# Mutating a minibinder against FliW

The target is the flagellar biosynthesis protein FliW from Campylobacterales: MQLEVASPILGFEEIEDYELQKIDDYFYTLKHDTISFTLTEPGKLRSYAFDLPPFYAVKLEAEASSDLLVLAIVILQNPIENSVINFLAPIVFNREKKVLVQVPLDEQKYHDFGIAEQISRYL

The starting design is a 92-residue minibinder: GESRAERILKALERLYEDFDEPAVYQAEMNLEAMEDLLNSSDFREEEERAVEEYIRKKREALEEGGYSEEETEKVIEELTLRIRFEFKEDDQ

Here is the predicted structure of the unmutated complex.
Amino acid sequence: MQLEVASPILGFEEIEDYELQKIDDYFYTLKHDTISFTLTEPGKLRSYAFDLPPFYAVKLEAEASSDLLVLAIVILQNPIENSVINFLAPIVFNREKKVLVQVPLDEQKYHDFGIAEQISRYL
Amino acid sequence: GESRAERILKALERLYEDFDEPAVYQAEMNLEAMEDLLNSSDFREEEERAVEEYIRKKREALEEGGYSEEETEKVIEELTLRIRFEFKEDDQ
Repeated sequence: MQLEVASPILGFEEIEDYELQKIDDYFYTLKHDTISFTLTEPGKLRSYAFDLPPFYAVKLEAEASSDLLVLAIVILQNPIENSVINFLAPIVFNREKKVLVQVPLDEQKYHDFGIAEQISRYL
Repeated sequence: GESRAERILKALERLYEDFDEPAVYQAEMNLEAMEDLLNSSDFREEEERAVEEYIRKKREALEEGGYSEEETEKVIEELTLRIRFEFKEDDQ
């Protein structure tokens, strides 16, 4: 699925669109040319809840009935159980409007969301 | 069958077999950029101001289009609807 960037993936602000692809039951890729990210659903690993700040809800063109997907970036490591997940900056997708945003959350509000938590902690 | 942990680890192993060193580097760059934003930016205040400006412009457009104050406030309430995220509990 091809999506437009409504609020950038930090460090990659020049990229205006990505292709989202589900690889398997747990992982997705997000790609543009040679740029690639591995993503996972944080809600499948842990209890995961946040309020979407209005800025991002507007950017996503979100409505009460919107089909929203929440994913988090995985940094693959060796050994693989040491791979880390950034729970504090989810990427949110509106699959109906075909837009995405990365949402840097307030660490003071979400004390239990680490920026580099090992996936083994949640297995 | 396999446990959830076993399934996730197998999926990670398949990803690692296709290891793309640039992709790991790109994820690390994103993490560094996020750390910089959190440490040195008033981005929440900028985001709040941007939302306020968006609402102000929307209100003006609705009133120019003939909406009453009540109609305008209903539209604004819908635009500022909080998005509720859904918990996905672990399935064992």

The site is broad and largely hydrophobic. The binder's first helix lies against target Tyr26, Phe27 and Ile80, and its second crosses target Leu10, Phe12 and Ile75. The third meets target Phe55 and Tyr56, while the fourth and the tail run past target Leu52, Phe50 and Tyr48. All structures and outcomes here are computed, and none comes from experiment.

Mutations always refer to the binder, and each trial is compared with the best design so far.

## Trial 1: R7K/A23S

Binder Arg7, in helix 1, packs against and hydrogen-bonds to target Tyr26. Binder Ala23, in helix 2, touches target Ser36. Is R7K/A23S predicted to be the better binder?

No, it is predicted to be comparable and is not kept. Both side chains retain their packing, but lysine loses the hydrogen bond, which suggests that this bond is dispensable.

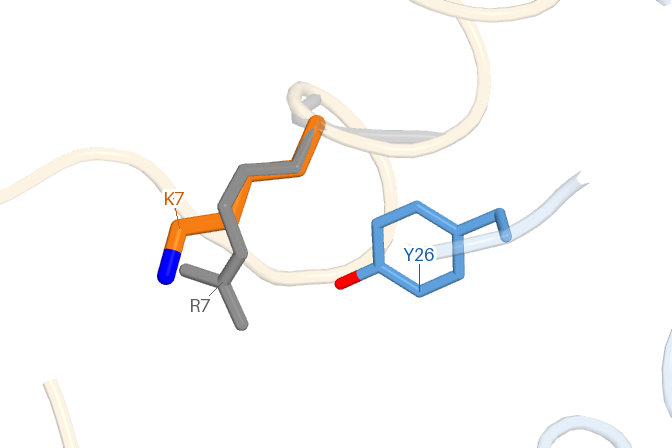
R7K beside target Tyr26, with the old side chain gray, the new one orange and the target blue. Here and below, any dashes link polar atoms that lie close in one sampled model; only those that persist from model to model count as bonds in the text.

## Trial 2: E28Y/A50Q

Binder Glu28, in helix 2, rests on target Ile75, and binder Ala50, in helix 3, on target Phe55. Does E28Y/A50Q weaken or strengthen the grip?

Neither: the predicted grip is essentially unchanged, so the starting design stays. Both contacts persist, and tyrosine adds a hydrogen bond to target Gln77. That bond may merely replace one with water.

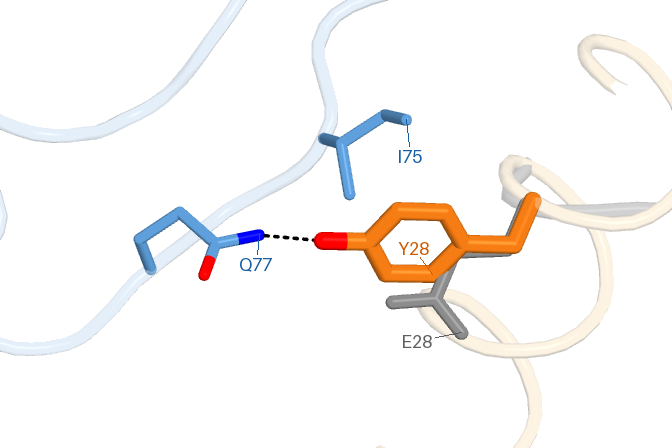
E28Y with target Ile75 and Gln77.

## Trial 3: V24Q/R44M

Binder Val24, in helix 2, grazes target Ile75 and Leu76, while binder Arg44, in helix 3, lies against target Asp106. How does V24Q/R44M rate for binding?

It is predicted to be harmful and is dropped. Glutamine hydrogen-bonds to the backbone of target Leu76, and methionine still touches Asp106. Losing a positive charge beside that aspartate may outweigh the new bond.

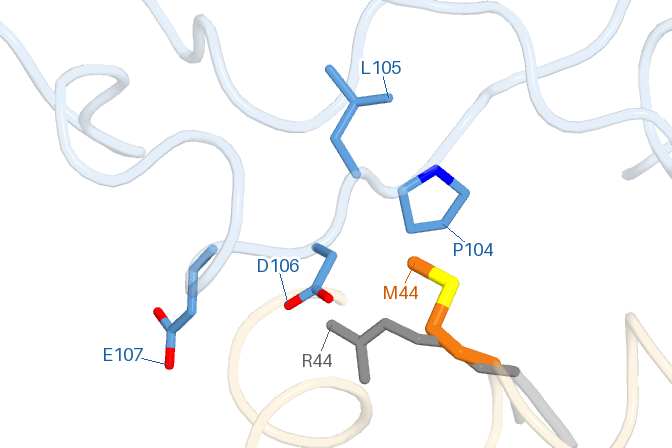
R44M with target Pro104, Leu105, Asp106 and Glu107.

## Trial 4: R4K/E47M

Binder Arg4, in helix 1, hydrogen-bonds to the target backbone at Lys44 and Tyr122. Binder Glu47, in helix 3, touches target Phe55 and Tyr56, hydrogen-bonding to the latter. Is R4K/E47M predicted to bind better?

No, it is predicted to bind worse and is discarded. Lysine keeps only the bond to target Lys44, and methionine keeps the packing without the Tyr56 bond. Either polar loss could be responsible.

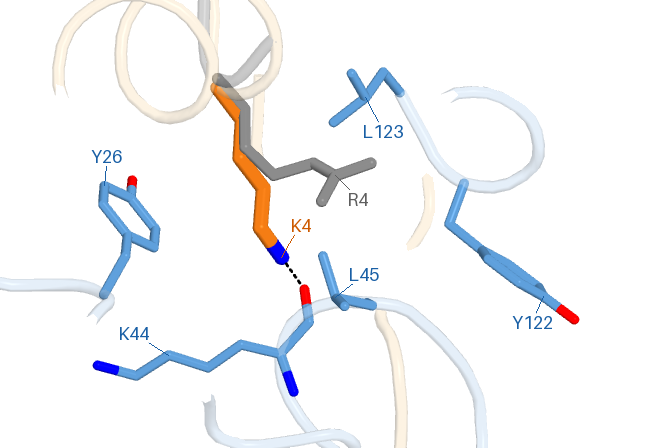
R4K with target Tyr26, Lys44 and Tyr122.

## Trial 5: I8F/L12F

In helix 1, binder Ile8 touches target Tyr26 and Leu123, and binder Leu12 sits among target Phe27, Ile80 and Ile119. Does I8F/L12F loosen or tighten the hold?

The predicted hold is about the same, and neither mutation is kept. The rings reach further, adding target Leu45, Leu76 and Ser83 among others, but binder Leu9 and Glu13 lose contacts. Extra bulk seems to redistribute packing without improving it.

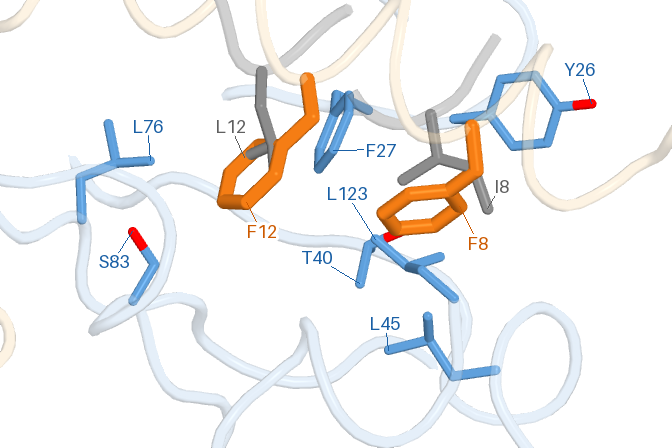
I8F/L12F with target Tyr26, Phe27, Leu45, Leu76 and Leu123.

## Trial 6: E89L/D91S

Binder Glu89, in the tail's strand, only brushes target Gly43 and Ser47. Binder Asp91, in the following loop, has no lasting contact. How should E89L/D91S be rated?

It is predicted to be beneficial and becomes the best design so far. Leucine nestles among target Phe50, Leu52, Leu68, Val70 and Val92. Serine touches target Pro42, Tyr48 and Val70 and hydrogen-bonds to the Gly43 backbone. The tail also pairs its backbone with target Phe50 and Tyr48. Shedding two charges and adding a hydrophobic anchor probably lets it dock, though neither mutation is tested alone.

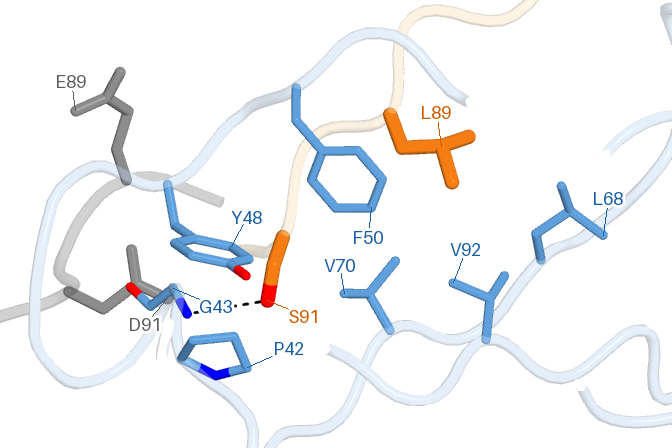
E89L/D91S with target Tyr48, Phe50, Leu68, Val70 and Val92, the old binder overlaid on the new pose.

## Trial 7: E28I/R84Q

Binder Glu28 touches target Ile75, and binder Arg84, in helix 4, now leans on target Pro54. Is E28I/R84Q predicted to be an improvement?

No, it is predicted to be far worse and is dropped. Isoleucine keeps the Ile75 contact, but glutamine disengages, and binder Arg44 loses a hydrogen bond to the backbone of target Leu105. These losses may contribute, but hardly explain so large a decline.

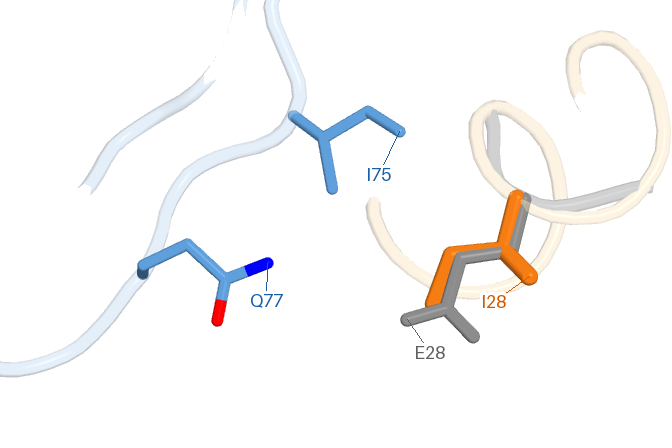
E28I with target Ile75 and Gln77.

## Trial 8: L31Y/L37G

In helix 2, binder Leu31 meets target Ile115, and binder Leu37 bridges target Leu10 and Pro104. Does L31Y/L37G weaken or strengthen binding?

It greatly weakens predicted binding and is discarded. Tyrosine touches target Ile115 and Ala116, while glycine makes no stable contact. Glycine removes a hydrophobic side chain and tends to destabilize helices, making it the likelier cause.

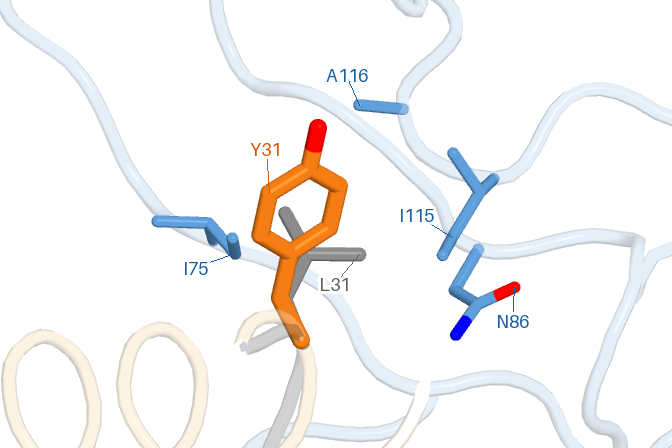
L31Y with target Ile75, Asn86, Ile115 and Ala116.

## Trial 9: F43M/R84N

Binder Phe43, in helix 3, has no consistent partner, while binder Arg84 rests on target Pro54. What rating does F43M/R84N earn?

It is predicted to be very harmful and is not kept. Methionine reaches target Pro104, but asparagine leaves Pro54, and binder Arg44 and Glu47 lose hydrogen bonds. A second decline involving Arg84 suggests that it matters, although disturbing helix 3 could also be costly.

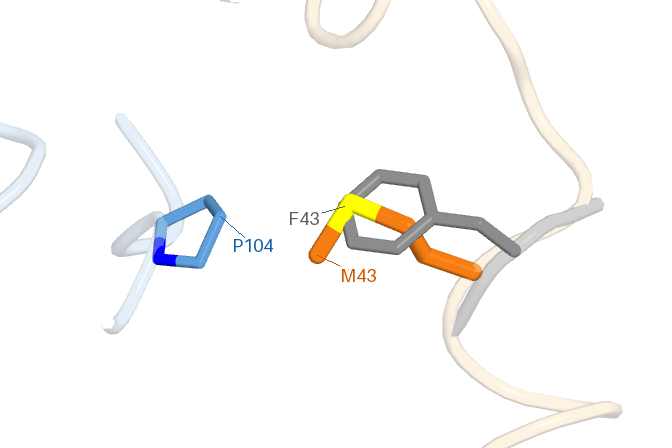
F43M beside target Pro104.

## Trial 10: E47M/F87L

Binder Glu47 engages target Phe55 and Tyr56. Binder Phe87, in the loop before the strand, pairs its backbone with target Leu52 and packs against Leu52, Ala57, Ala62 and Glu63. Is E47M/F87L predicted to be the better binder?

No, it is predicted to be far worse and is set aside. Methionine retains only packing against target Tyr56, and leucine moves to target Lys44 and Arg46. The tail appears displaced, perhaps compounding the lost Tyr56 hydrogen bond.

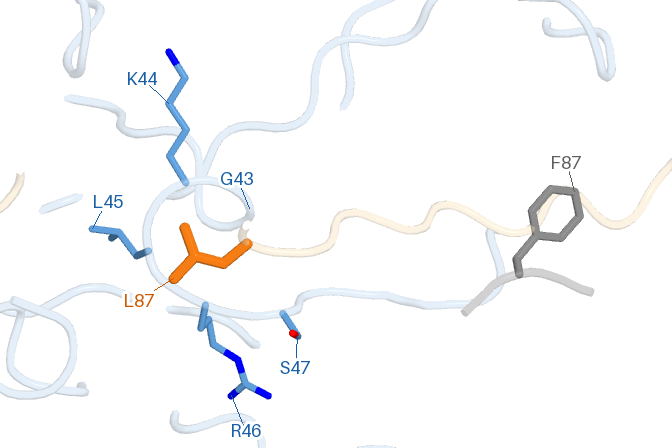
F87L with target Lys44, Leu45 and Arg46, the old binder overlaid on the new pose.

## Trial 11: A50F/K57R

In helix 3, binder Ala50 touches target Phe55, while binder Lys57 has no settled contact. Does A50F/K57R weaken or strengthen the grip?

It strengthens the predicted grip, and both mutations are carried forward. Phenylalanine spans target Phe55, Val58 and Lys59, whereas arginine remains unengaged. Fuller coverage of this target helix is the likely reason, although the pair is not separated.

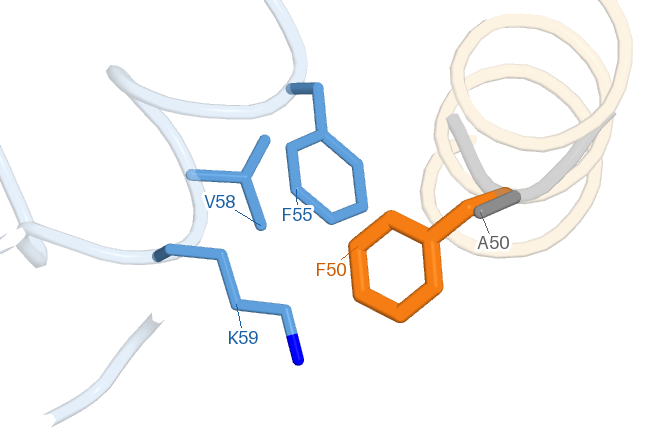
A50F with target Phe55, Val58 and Lys59.

## Trial 12: Q26N/M34A

In helix 2, binder Gln26 touches target Phe12 and Ile35 and hydrogen-bonds to the target backbone at Thr34 and Ser36. Binder Met34 contacts target Leu10, Leu88, Ala89 and Ile115. How does Q26N/M34A rate?

It is predicted to be beneficial and becomes the best design so far. Asparagine loses the Thr34 bond but adds packing against target Phe37. Alanine makes little contact, yet binder Leu31 gains target Ala116, and binder Leu38 gains target Leu88 and Pro104. Smaller side chains may let the helix settle closer.

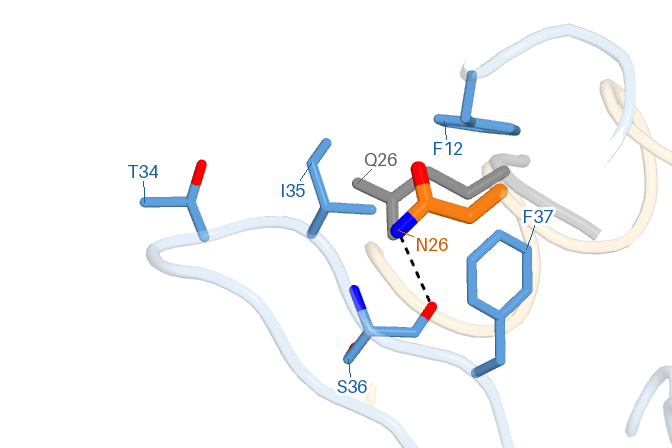
Q26N with target Phe12, Thr34, Ile35, Ser36 and Phe37.

## Trial 13: L15M/E47P

Binder Leu15, in helix 1, sits against target Ile23, Phe27 and Leu76, and binder Glu47 still holds target Phe55 and Tyr56. Is L15M/E47P predicted to bind better?

No, it is predicted to bind far worse and is dropped. The modelled placement is too uncertain to assign contacts. Proline is a plausible cause, since it disrupts helices and cannot reproduce glutamate's side-chain hydrogen bond.

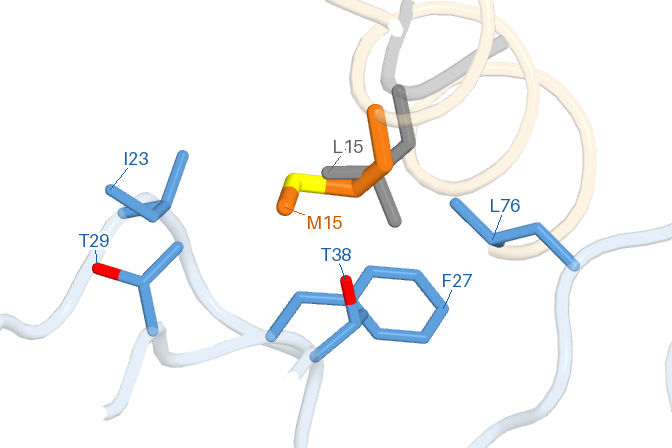
L15M with target Ile23, Phe27 and Leu76.

## Trial 14: A23S/V24R

In helix 2, binder Ala23 now skims target Ser36 and Thr38, and binder Val24 grazes target Ile75 and Leu76. Does A23S/V24R loosen or tighten the hold?

Neither: the predicted hold is essentially unchanged, and the pair is not kept. Serine hydrogen-bonds to target Ser36, while arginine stays marginal. These positions seem peripheral, so an added bond may be worth little.

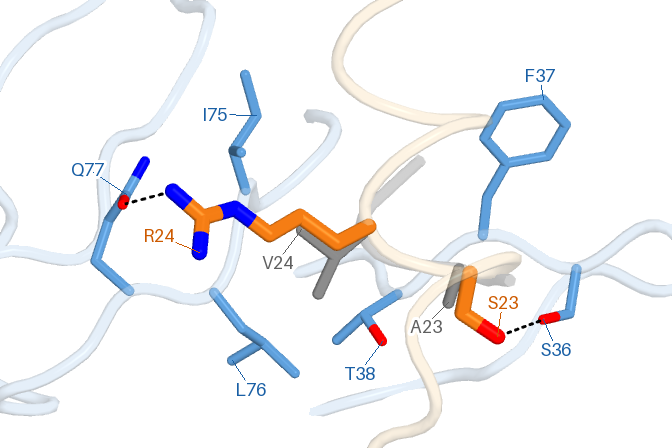
A23S/V24R with target Ser36, Thr38, Ile75, Leu76 and Gln77.

## Trial 15: A27L/E28N

Binder Ala27 and Glu28, in helix 2, both rest on target Ile75. How should A27L/E28N be rated?

It is predicted to be very harmful and is discarded. Leucine adds target Phe37 and Ile73, but asparagine nearly leaves Ile75, and binder Leu15, Phe43 and Arg44 lose contacts. The larger leucine may act as a wedge, disturbing distant packing.

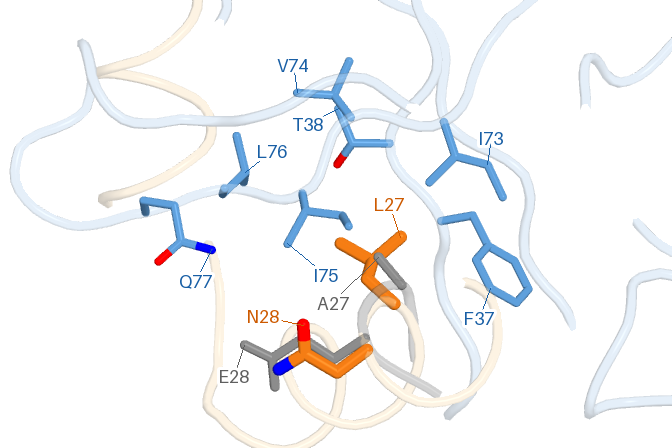
A27L/E28N with target Phe37, Ile73 and Ile75.

## Trial 16: L12H/F50L

Binder Leu12 lies among target Phe27, Ile80 and Ile119, and binder Phe50 covers target Phe55, Val58 and Lys59. Is L12H/F50L predicted to be an improvement?

No, it is predicted to be far worse and is dropped. Histidine keeps the old neighbours and adds target Leu76, while leucine reaches only target Phe55. A polar ring in hydrophobic surroundings and reduced coverage could both hurt.

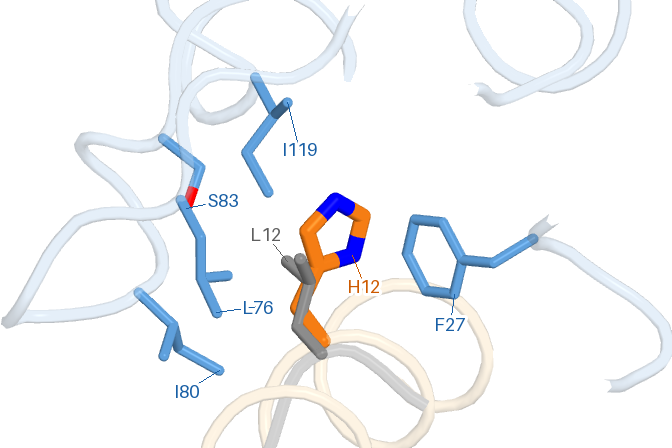
L12H with target Phe27, Leu76, Ile80 and Ile119.

## Trial 17: N26M/F87Y

Binder Asn26 touches target Phe12, Ile35 and Phe37 and hydrogen-bonds to the Ser36 backbone. Binder Phe87 sits among target Leu52, Ala57, Ala62 and Glu63. Does N26M/F87Y weaken or strengthen binding?

It weakens predicted binding and is not kept. Both residues keep their packing, but methionine loses the Ser36 bond, while tyrosine gains one to the backbone of target Ala62. The lost bond may matter more, or burying the hydroxyl may be costly.

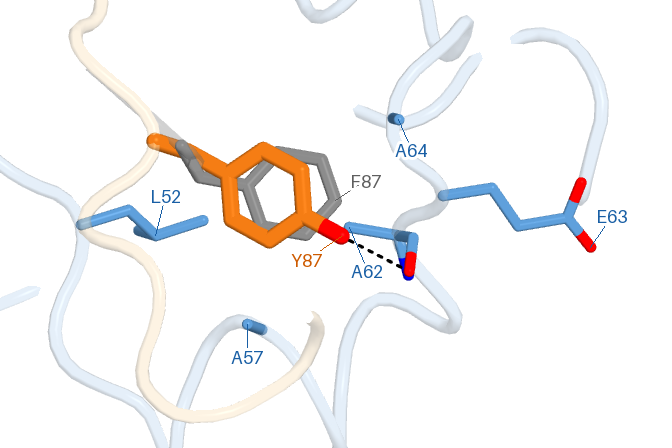
F87Y with target Leu52, Ala57, Ala62 and Glu63.

## The final design

The overall best comes from trial 12. It carries Q26N/M34A/A50F/K57R/E89L/D91S and is predicted to bind far better than the start, with a confidently modelled interface.

Its sequence is: GESRAERILKALERLYEDFDEPAVYNAEMNLEAAEDLLNSSDFREEEERFVEEYIRRKREALEEGGYSEEETEKVIEELTLRIRFEFKLDSQ

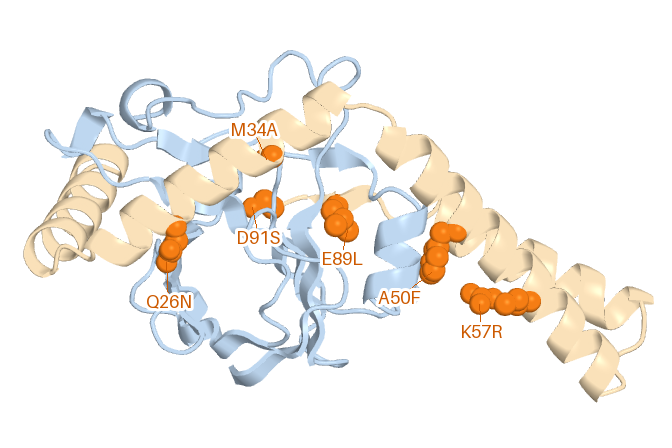
The final complex, with the target pale blue, the binder pale orange and the side chains that differ from the start as orange spheres.

## What FliW wants from a binder

Because mutations come in pairs, preferences at single positions are inferences. The predictions favor hydrophobic anchors along the binder: Ile8, Leu12 and Leu15 in helix 1, Leu37 in helix 2, and phenylalanines at 50 and 87. They also favor a tail that pairs with the target backbone, with leucine at 89 and a small, uncharged serine at 91.

Between these anchors, they favor binder Asn26, Arg4 and Arg44 hydrogen-bonding to the target backbone, binder Glu47 bonding to target Tyr56, and binder Arg84 resting on target Pro54. Small side chains appear to suit binder positions 27 and 34.

The predictions argue against glycine at 37, proline at 47, histidine at 12, and replacing the hydrogen-bonding side chains at 26, 44 or 47 with methionine. Added bulk or a peripheral hydrogen bond does not reliably improve predicted binding, especially when contacts are lost elsewhere.